# Nanobody substitutions at the surface of a bacterial DUF1015 protein

A protein surface that mixes nonpolar and charged side chains poses a chemical problem: a binder has to cover the oily patches without stripping water from polar groups that it cannot pair. The site considered here, on a bacterial DUF1015 domain-containing protein, spreads such a mixture over helices, strands and loops. All structures and binding effects described here are computed, and none has been measured.

Target sequence: MTVIFPDNQLNVIDYNRVVKDLNGLSTKDFFKALQESFDIECKCDCTKDGGKCNCEFPCHCECSTEYKPNKLHNFSMYIEGVWYSLTAKPGTYNDSDPIGVLDVTILSNLVLDKILGIKDLRTDKRIDFVGGIRGLGELKRRVDSGEMKVAFALYPVSMKQIIDIADTGNIMPPKTTWFEPKLRSGLVIHTLD

Starting nanobody sequence: QVQLQESGGGLVQPGGSLRLSCIASGRIGYIIATGWFRQVPGKERTFVSGIFLSGDPTYYVNSVKGRFTISRDRAKNTVYLQMNSLKPEDTAVYYCAALDGIDAYFYWGQGTQVTVSS

Computed backbone of the complex, before any changes:
């Protein structure tokens, strides 16, 4: 059954991510790895750069401004004083997969696991989460203080996406071997008694 | 780890009312939405109603709209489903569910039986 929601203007605020380190990579090598899966744009509007950045990363910009993700599969990243737009490249996610299309899943698979080596978001001590209601300024503060190395902001999840996840039974483990079966195979547990 | 405990199910006559409760405990700081699903034996679990913790907007499947009301008590970490004008087709096991905002993972309660029968 398809659920019809008249409230298509509300988006649910997601949790943003901050990470303590780059898994031993230099910032340059981190960007090189990111570019395999993302189109990257430096968010700088100072006039001394003369326009758009087509440069090597990391970008050296003295007047970077906050960037909010603007569409599905677009992310904001803050590292070393500069905001970036990250757009997942076509072919790196599956729009037909209710779990795999989610931006939390895309970020976790393509960046946190693949590049940063963070496989279990709930137990890895290198990552922390910042509620979206606290704004992008909190992400900036955590990175600028040196407490964290990099921050990511996500495009908000919609009610339709939430319903689609629930309809699949929510059985997605992380991409890695770490297994997250909080899904009650409760029928199984009861039968074991 | 989030644990959900449902209560309030039972046997009721058509036209009657029940109030389901779902108490959340454990690491609930990342939960962004709580809701109710129901399952008839041999069929898939289906959405009934949901409430988001930011601003408390509510959602209902069309078949229960106007009869069911979801609400929450923030102080008690409890979500309620007031079910009025119950019909035999509302008979199901009702599950409380909570959506984790970190990885879009649903936590589920154990379920509570609702039976609407004359």
């Amino acid at each position: 059954m398809t659920v019809i929601f008249p409230d298509n203007q509300l988006n649910v605020i997601d949790y943003n991510r901050v990470v303590k380190d780059l898994n031993g990579l230099s910032t340059k090598d981190f960007f090189k790895a990111l570019q395999e899966s993302f189109d990257i744009e430096c968010k700088c509007d100072c006039t001394k750069d003369g326009g758009k950045c087509n440069c090597e990363f990391p970008c050296h910009c003295e007047c970077s401004t906050e960037y909010k993700p603007n569409k599905l599969h677009n992310f904001s990243m803050y590292i070393e004083g500069v905001w970036y737009s990250l757009t997942a490249k076509p072919g790196t996610y599956n729009d037909s997969d209710p779990i795999g299309v989610l931006d939390v899943t895309i970020l976790s698979n393509l960046v946190l696991d693949k590049i940063l080596g963070i496989k279990d978001l709930r137990t890895d001590k290198r990552i922390d989460f910042v509620g979206g209601i606290r704004g992008l300024g909190e992400l900036k503060r955590r990175v600028d203080s040196g407490e964290m190395k990099v921050a990511f902001a996500l495009y908000p999840v919609s009610m339709k996406q939430i319903i689609d996840i629930a309809d699949t039974g929510n059985i997605m483990p992380p991409k890695t071997t770490w297994f997250e079966p909080k899904l009650r195979s409760g029928l199984v547990i009861h039968t074991l008694d | 780890q989030v644990q959900l405990q449902e209560s309030g199910g039972g046997l009721v006559q058509p036209g009657g009312s029940l109030r389901l409760s779902c108490i959340a405990s454990g690491r609930i700081g990342y939960i962004i939405a709580t809701g109710w699903f129901r399952q008839v034996p041999g069929k898939e679990r289906t959405f009934v109603s949901g409430i988001f913790l930011s601003g408390d907007p509510t959602y209902y499947v069309n078949s229960v709209k106007g009869r069911f009301t979801i609400s929450r008590d923030r102080a008690k970490n409890t979500v309620y489903l007031q079910m009025n004008s119950l019909k035999p087709e509302d008979t199901a096991v009702y599950y409380c569910a909570a959506l984790d905002g970190i990885d879009a993972y649903f936590y589920w309660g154990q379920g509570t039986q609702v039976t609407v029968s004359s």

Residues are numbered sequentially along each chain, without an antibody numbering scheme. Each mutant is made from the best design so far and compared with it.

## The binding loops CDR1, CDR2 and CDR3

The mutant Y30H+Y59W+D103P is predicted to bind worse than the starting design. It exchanges aromatic rings in CDR1 and CDR2 and replaces a CDR3 acid with proline. Neither design can be placed reliably on the target, so contacts cannot explain the loss, and the starting design is kept.

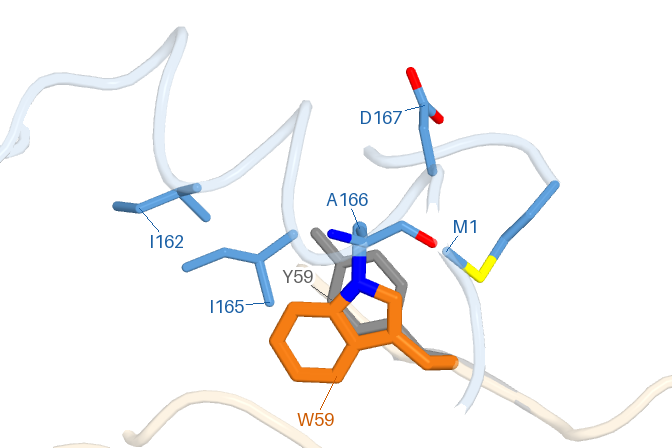
Y59W near target Met1, Ile162, Ile165, Ala166 and Asp167, with the old binder laid onto the new pose, the old side chain gray, the new one orange and target residues blue. In every panel, a dashed line is a polar contact in that particular model; only those that persist from model to model count as bonds in the text.

With S54N, predicted binding is essentially unchanged. A small hydroxyl side chain in CDR2 becomes a somewhat larger amide, and the binder's placement remains uncertain. The substitution is not carried forward.

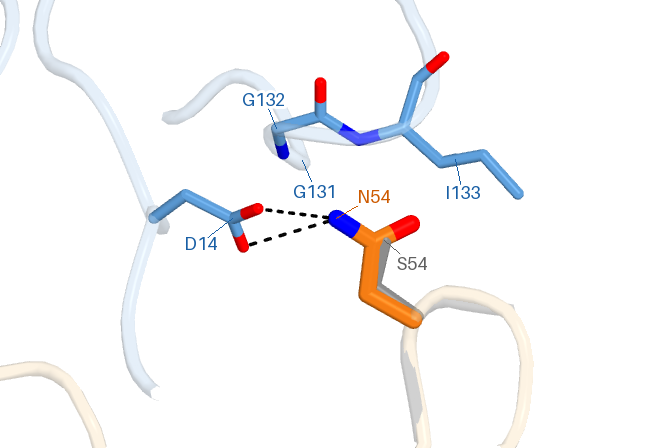
S54N near target Asp14, Gly131, Gly132 and Ile133, with the old binder laid onto the new pose.

L99F is predicted to bind far better. The nanobody now has a well-defined pose, in which Phe99 of CDR3 rests against the helical target residues Ile162 and Ile165. A phenyl ring is broader and more rigid than a leucine side chain, and it probably covers these branched hydrocarbons more completely. This mutant becomes the best design so far.

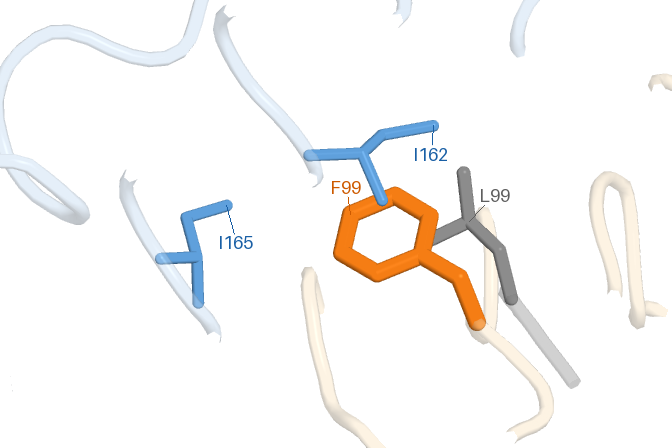
L99F beside target Ile162 and Ile165.

## Around target Tyr15 and Arg122

G101V, in CDR3, is predicted to bind worse. Binder Gly101 only grazes target Asp14, Tyr15, Arg17 and Val104, whereas valine lies against the Tyr15 ring. The binder moves, and its Arg27 comes to rest on target Arg122. Bringing like charges together may carry a cost, but the contacts offer no firm explanation. The mutant is set aside.

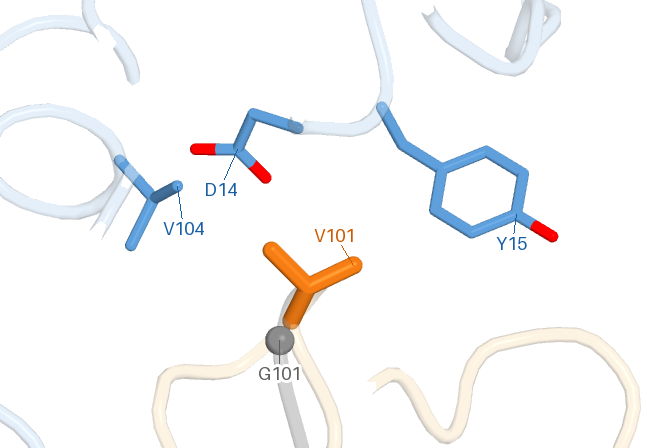
G101V with target Asp14, Tyr15 and Val104.

For G29M, the prediction is about the same as for the best design so far. This CDR1 position hydrogen-bonds to target Tyr15 through its backbone, which methionine can do as well as glycine. An altered pose brings binder Tyr59 against target Leu10 with no evident net benefit, and glycine stays.

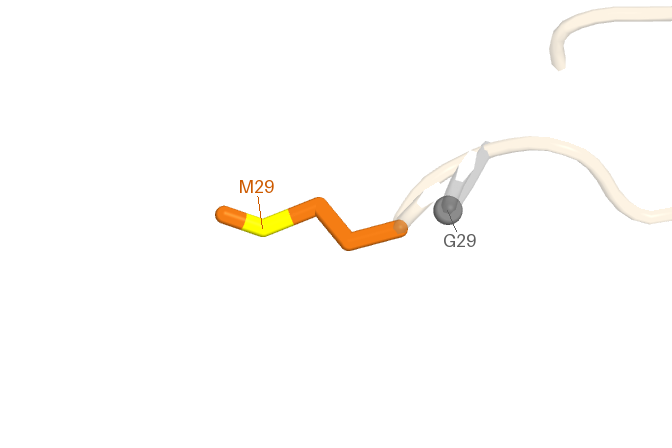
G29M, with no target residue near enough to be drawn.

The combination Y30G+I32K+F52Y is predicted to bind far worse, and it loses the defined pose. Beforehand, binder Tyr30 lies on target Tyr15 and Phe129, binder Ile32 also meets that tyrosine, and binder Phe52 covers target Val12, Ser158, Met159 and Ile162. The substitutions remove a ring, put a charge at a nonpolar contact and add a hydroxyl in largely oily surroundings. Any of these could be harmful, and all are discarded.

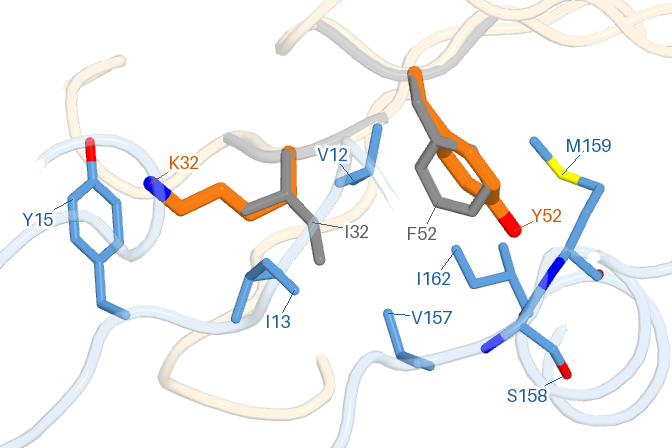
F52Y and I32K, with the mutant laid onto the earlier design's pose, near target Val12, Ile13, Tyr15, Met159 and Ile162.

F52L+D103N+Y105F is predicted to bind worse and is not kept. Binder Leu52 still reaches target Val12 and Met159 but gives up Ser158 and Ile162. The salt bridge from binder Asp103 to target Arg122 dwindles to a glancing contact with the neutral asparagine. In the altered pose, binder residue 105 moves from target Arg184 to Ile171 and Pro173, and binder Phe47 meets target Met159. The lost charge pair and the smaller side chain at position 52 plausibly outweigh these new contacts.

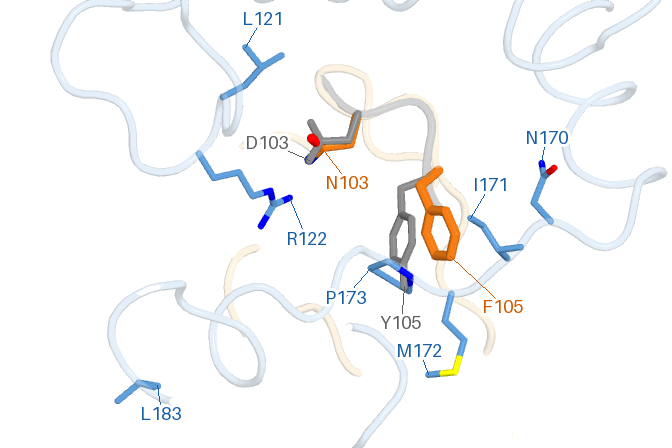
Y105F and D103N with target Leu121, Arg122, Ile171 and Pro173.

R27D+Y30W+G50V gives a nanobody predicted to bind far worse. Binder Arg27 sits near the like charge of target Arg122, yet aspartate in its place finds no lasting partner. Binder Trp30 keeps target Phe129 but trades Tyr15 for Arg122, and binder Val50 presses on target Met159, which glycine only brushed.

As the pose changes, binder Phe47 also reaches that methionine, and binder Tyr59 moves from target Phe5 to Leu10. Backbone hydrogen bonds are lost from binder Gly29 to target Tyr15 and from binder Ile102 to target Arg17. The added bulk may push the loops out of register, though no single substitution can be blamed. The L99F design remains the best so far.

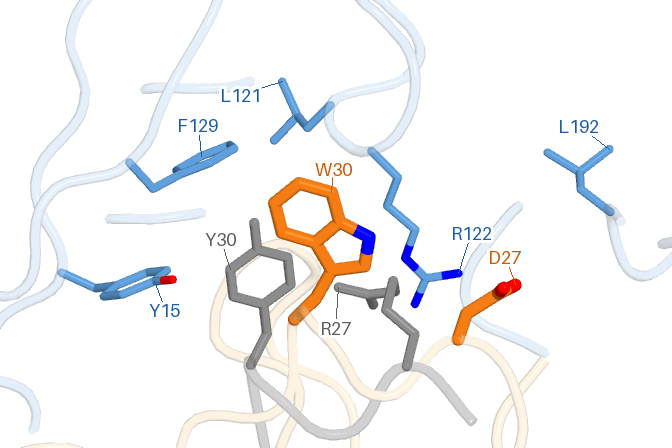
Y30W and R27D with target Tyr15, Leu121, Arg122 and Phe129.

G29K leaves predicted binding about where it was and is not adopted. The pose adjusts, but the backbone hydrogen bond to target Tyr15 survives, as it does with methionine. The main chain therefore seems to matter more here than the side chain.

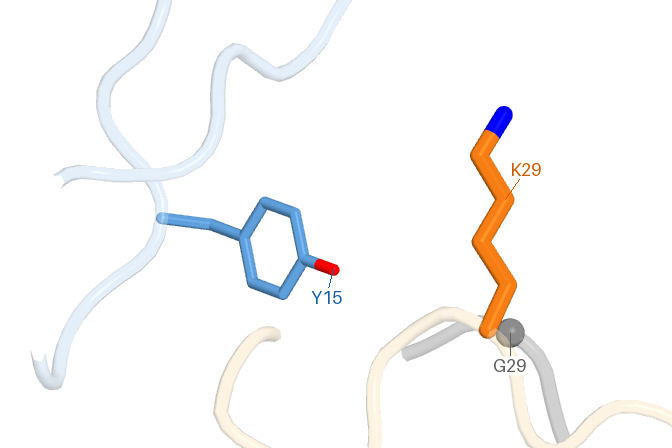
G29K beside target Tyr15.

Y30W+F99G+I102A is predicted to bind far worse, with no dependable placement on the target. Glycine removes the ring that covers target Ile162 and Ile165. Alanine shortens binder Ile102, which nestles against target Tyr15, Leu121 and Phe129, while tryptophan enlarges the CDR1 ring on the same aromatic patch. Losing nonpolar surface in separate parts of the interface is a likely cause, consistent with the effect of L99F alone. The mutant is dropped.

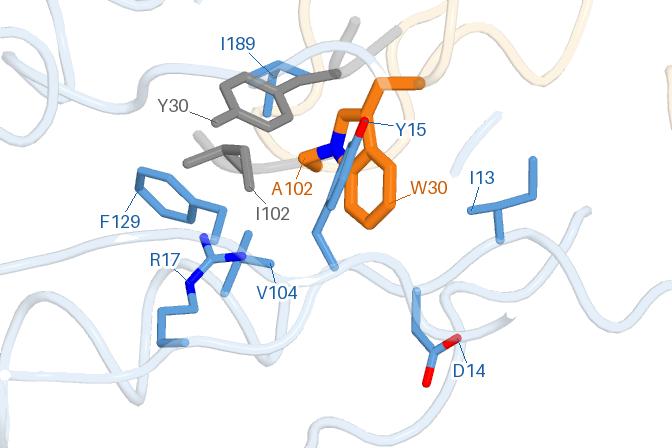
I102A and Y30W with target Tyr15, Arg17, Val104 and Phe129.

## CDR2, CDR3 and the target helices

The mutant S54N+D56G+F106L is predicted to bind far better. In CDR2, residue 54 skims target Val12 and Ile133 both before and after, and residue 56 has no persistent partner in either form. In CDR3, Leu106 keeps the phenylalanine's contacts with target Ile165 and Ala166 but releases Ile162. The binder resettles, with its Phe47 on target Met159 and its Phe52 and Phe99 both reaching target Val157.

A smaller residue at 106 may let these rings seat more closely, and glycine may relax CDR2. The contributions cannot be separated, since S54N alone was neutral only in a design that lacked a defined pose. All three substitutions are carried forward.

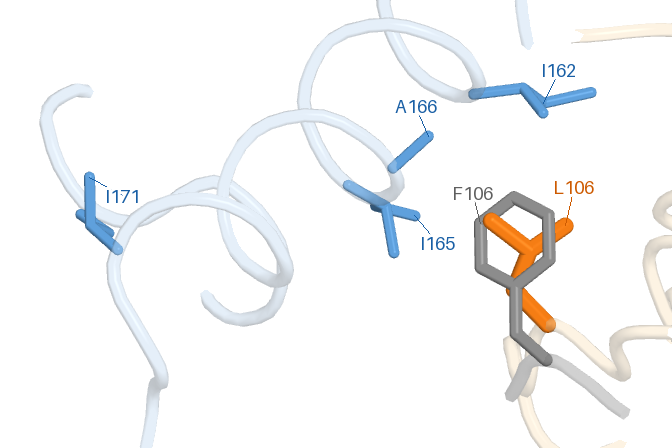
F106L with target Ile162, Ile165, Ala166 and Ile171.

With G29E+G101V+A104P, the nanobody is predicted to bind better. Binder Glu29 preserves the backbone hydrogen bond to target Tyr15, and binder Val101 leans on that ring, where glycine only brushed target Arg17 and Val104. Binder Ala104 makes faint contact with target Leu102, Val104 and Thr105, whereas proline fits against target Ile99, Leu102 and Val104. The new pose costs binder Phe52 its contact with target Val157, and binder Ile102 its backbone hydrogen bond to target Arg17.

Proline may help by filling a nonpolar recess and stiffening CDR3, but it is not tested alone. G101V was unfavorable by itself in an earlier design, so it either depends on context or is offset by its companions. This mutant becomes the best design so far.

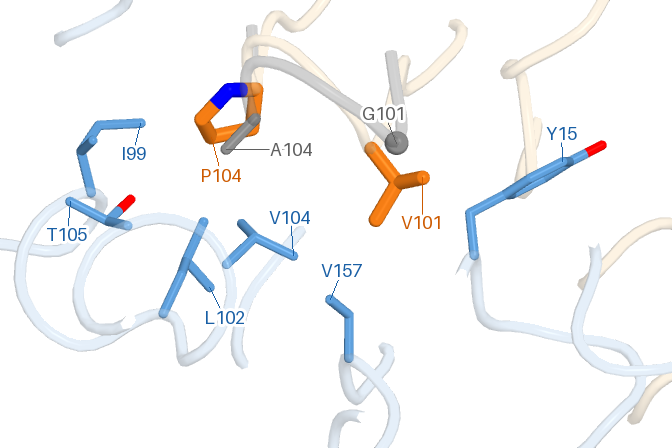
A104P and G101V with target Tyr15, Ile99, Leu102, Val104 and Thr105.

P104Y is predicted to bind far worse. Tyrosine keeps target Leu102 and Val104, loses Ile99 and extends to Val157 and Ile165. The binder is repositioned, with its Phe47 and Tyr59 meeting target Val3 and Phe5, respectively. The large ring may crowd the surface used by binder Phe99, and the loop also loses proline's constraint. The position appears to suit a compact side chain, and proline is retained.

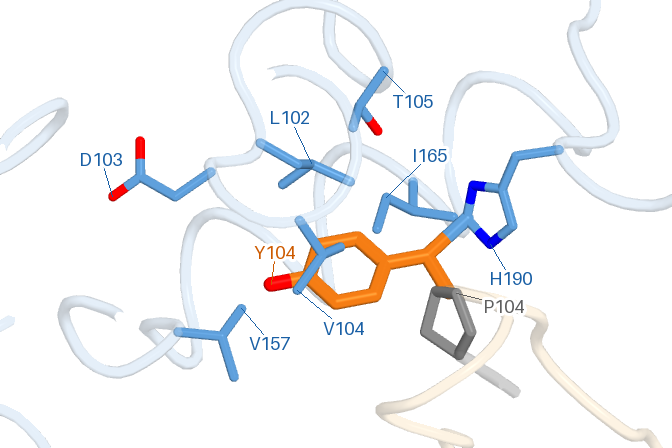
P104Y with target Leu102, Val104, Val157 and Ile165.

## The target's strands and loops, and the edge of CDR2

E29N+I32F+I102L is predicted to bind far worse and is rejected. Binder Asn29 lacks the backbone hydrogen bond to target Tyr15, and binder Tyr30 also leaves that ring as the pose changes. Binder Phe32 keeps isoleucine's contacts with target Ile13 and Tyr15 and adds Val157. Binder Leu102 stays on target Phe129 but exchanges Leu121 for Arg122. Because position 29 accepts several other side chains, the changes of shape at 32 or 102 may be what dislodges CDR1, although an effect of asparagine cannot be excluded.

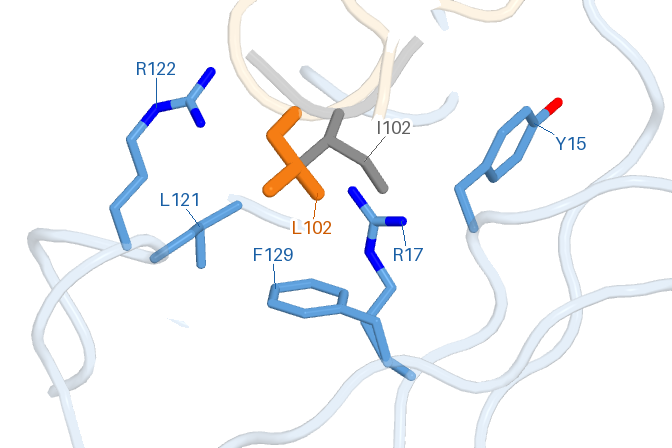
I102L with target Tyr15, Arg17, Leu121, Arg122 and Phe129.

D100E+V101T+D103E makes no appreciable difference to predicted binding. Binder Glu100 forms a salt bridge with target Arg122, which the shorter aspartate scarcely reaches. Binder Thr101 keeps valine's contact with target Tyr15 and both touches and hydrogen-bonds to target Asp14. Binder Glu103 maintains the salt bridge to target Arg122 and lies on target Leu121, bonding to its backbone, but it also approaches the negative charge of target Asp120. In the adjusted pose, binder Phe52 regains target Val157. Repulsion and the cost of dehydrating polar groups may cancel the gains, and the mutant is not carried forward.

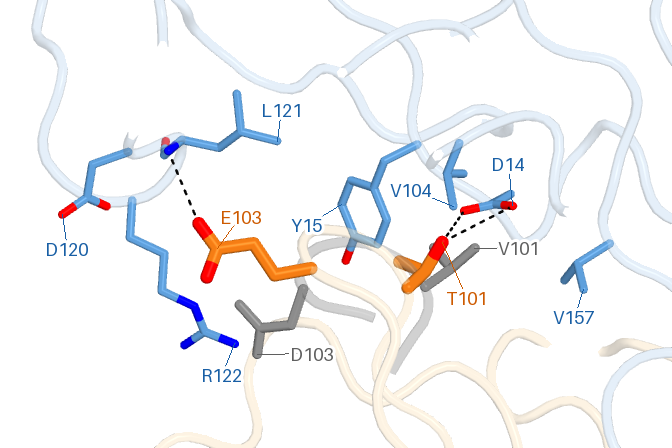
D103E and V101T with target Asp14, Tyr15, Asp120, Leu121 and Arg122.

G56H is predicted to bind about as well as the best design so far. Neither glycine nor histidine engages the target consistently, which suggests that this CDR2 position lies outside the working interface. The pose moves and binder Arg27 settles against target Arg122, with no apparent net effect. Glycine is kept.

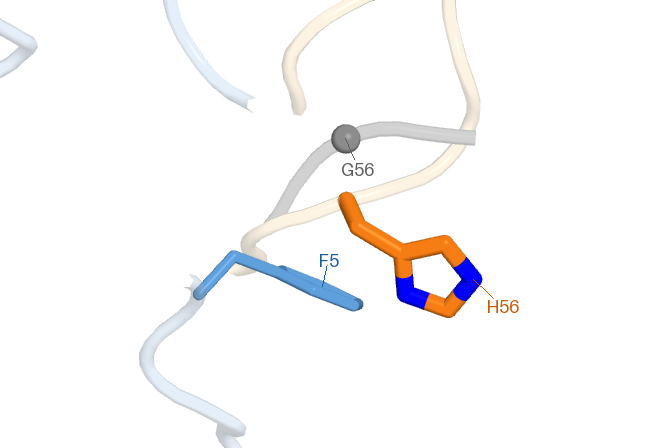
G56H near target Phe5, with the old binder laid onto the new pose.

## The interface as a whole

The best design overall carries G29E+S54N+D56G+L99F+G101V+A104P+F106L. It is predicted to bind far better than the starting nanobody, and its interface is modelled with confidence.

Final nanobody sequence: QVQLQESGGGLVQPGGSLRLSCIASGRIEYIIATGWFRQVPGKERTFVSGIFLNGGPTYYVNSVKGRFTISRDRAKNTVYLQMNSLKPEDTAVYYCAAFDVIDPYLYWGQGTQVTVSS

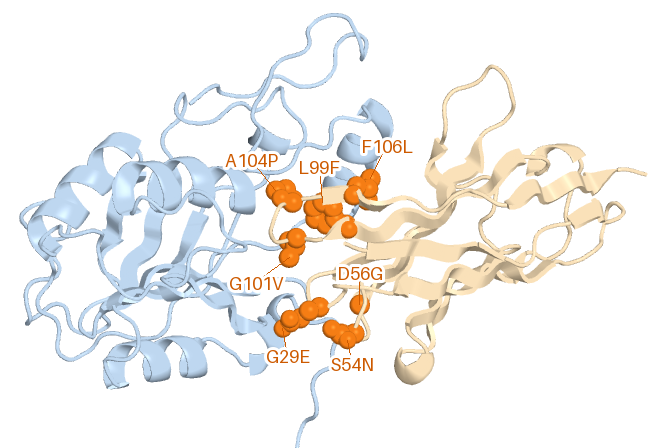
The final complex, with the target pale blue, the binder pale orange and the side chains that differ from the start as orange spheres.

The predictions favor a binder that covers the target's nonpolar surface from Val157 to Ala166. An aromatic ring at binder position 99 has the clearest support, because its gain comes from a single substitution. Around it lie binder Phe52, Tyr59 and Leu106 and the framework residues Phe37, Phe47 and Trp108. A compact nonpolar residue at binder position 104, here proline, suits target Ile99, Leu102 and Val104.

Around target Tyr15 and Phe129, the predictions favor keeping binder Tyr30, Ile32 and Ile102 and the backbone hydrogen bond from position 29, together with an acid at 103 to pair with target Arg122. These preferences rest on combined substitutions and are less certain. Binder positions 29 and 56 tolerate varied side chains, and extra polar contacts from CDR3 bring no net predicted gain. The changes to avoid are stripping or charging the nonpolar contact residues, putting a large ring at 104, and adding bulk that may draw CDR1 away from target Tyr15.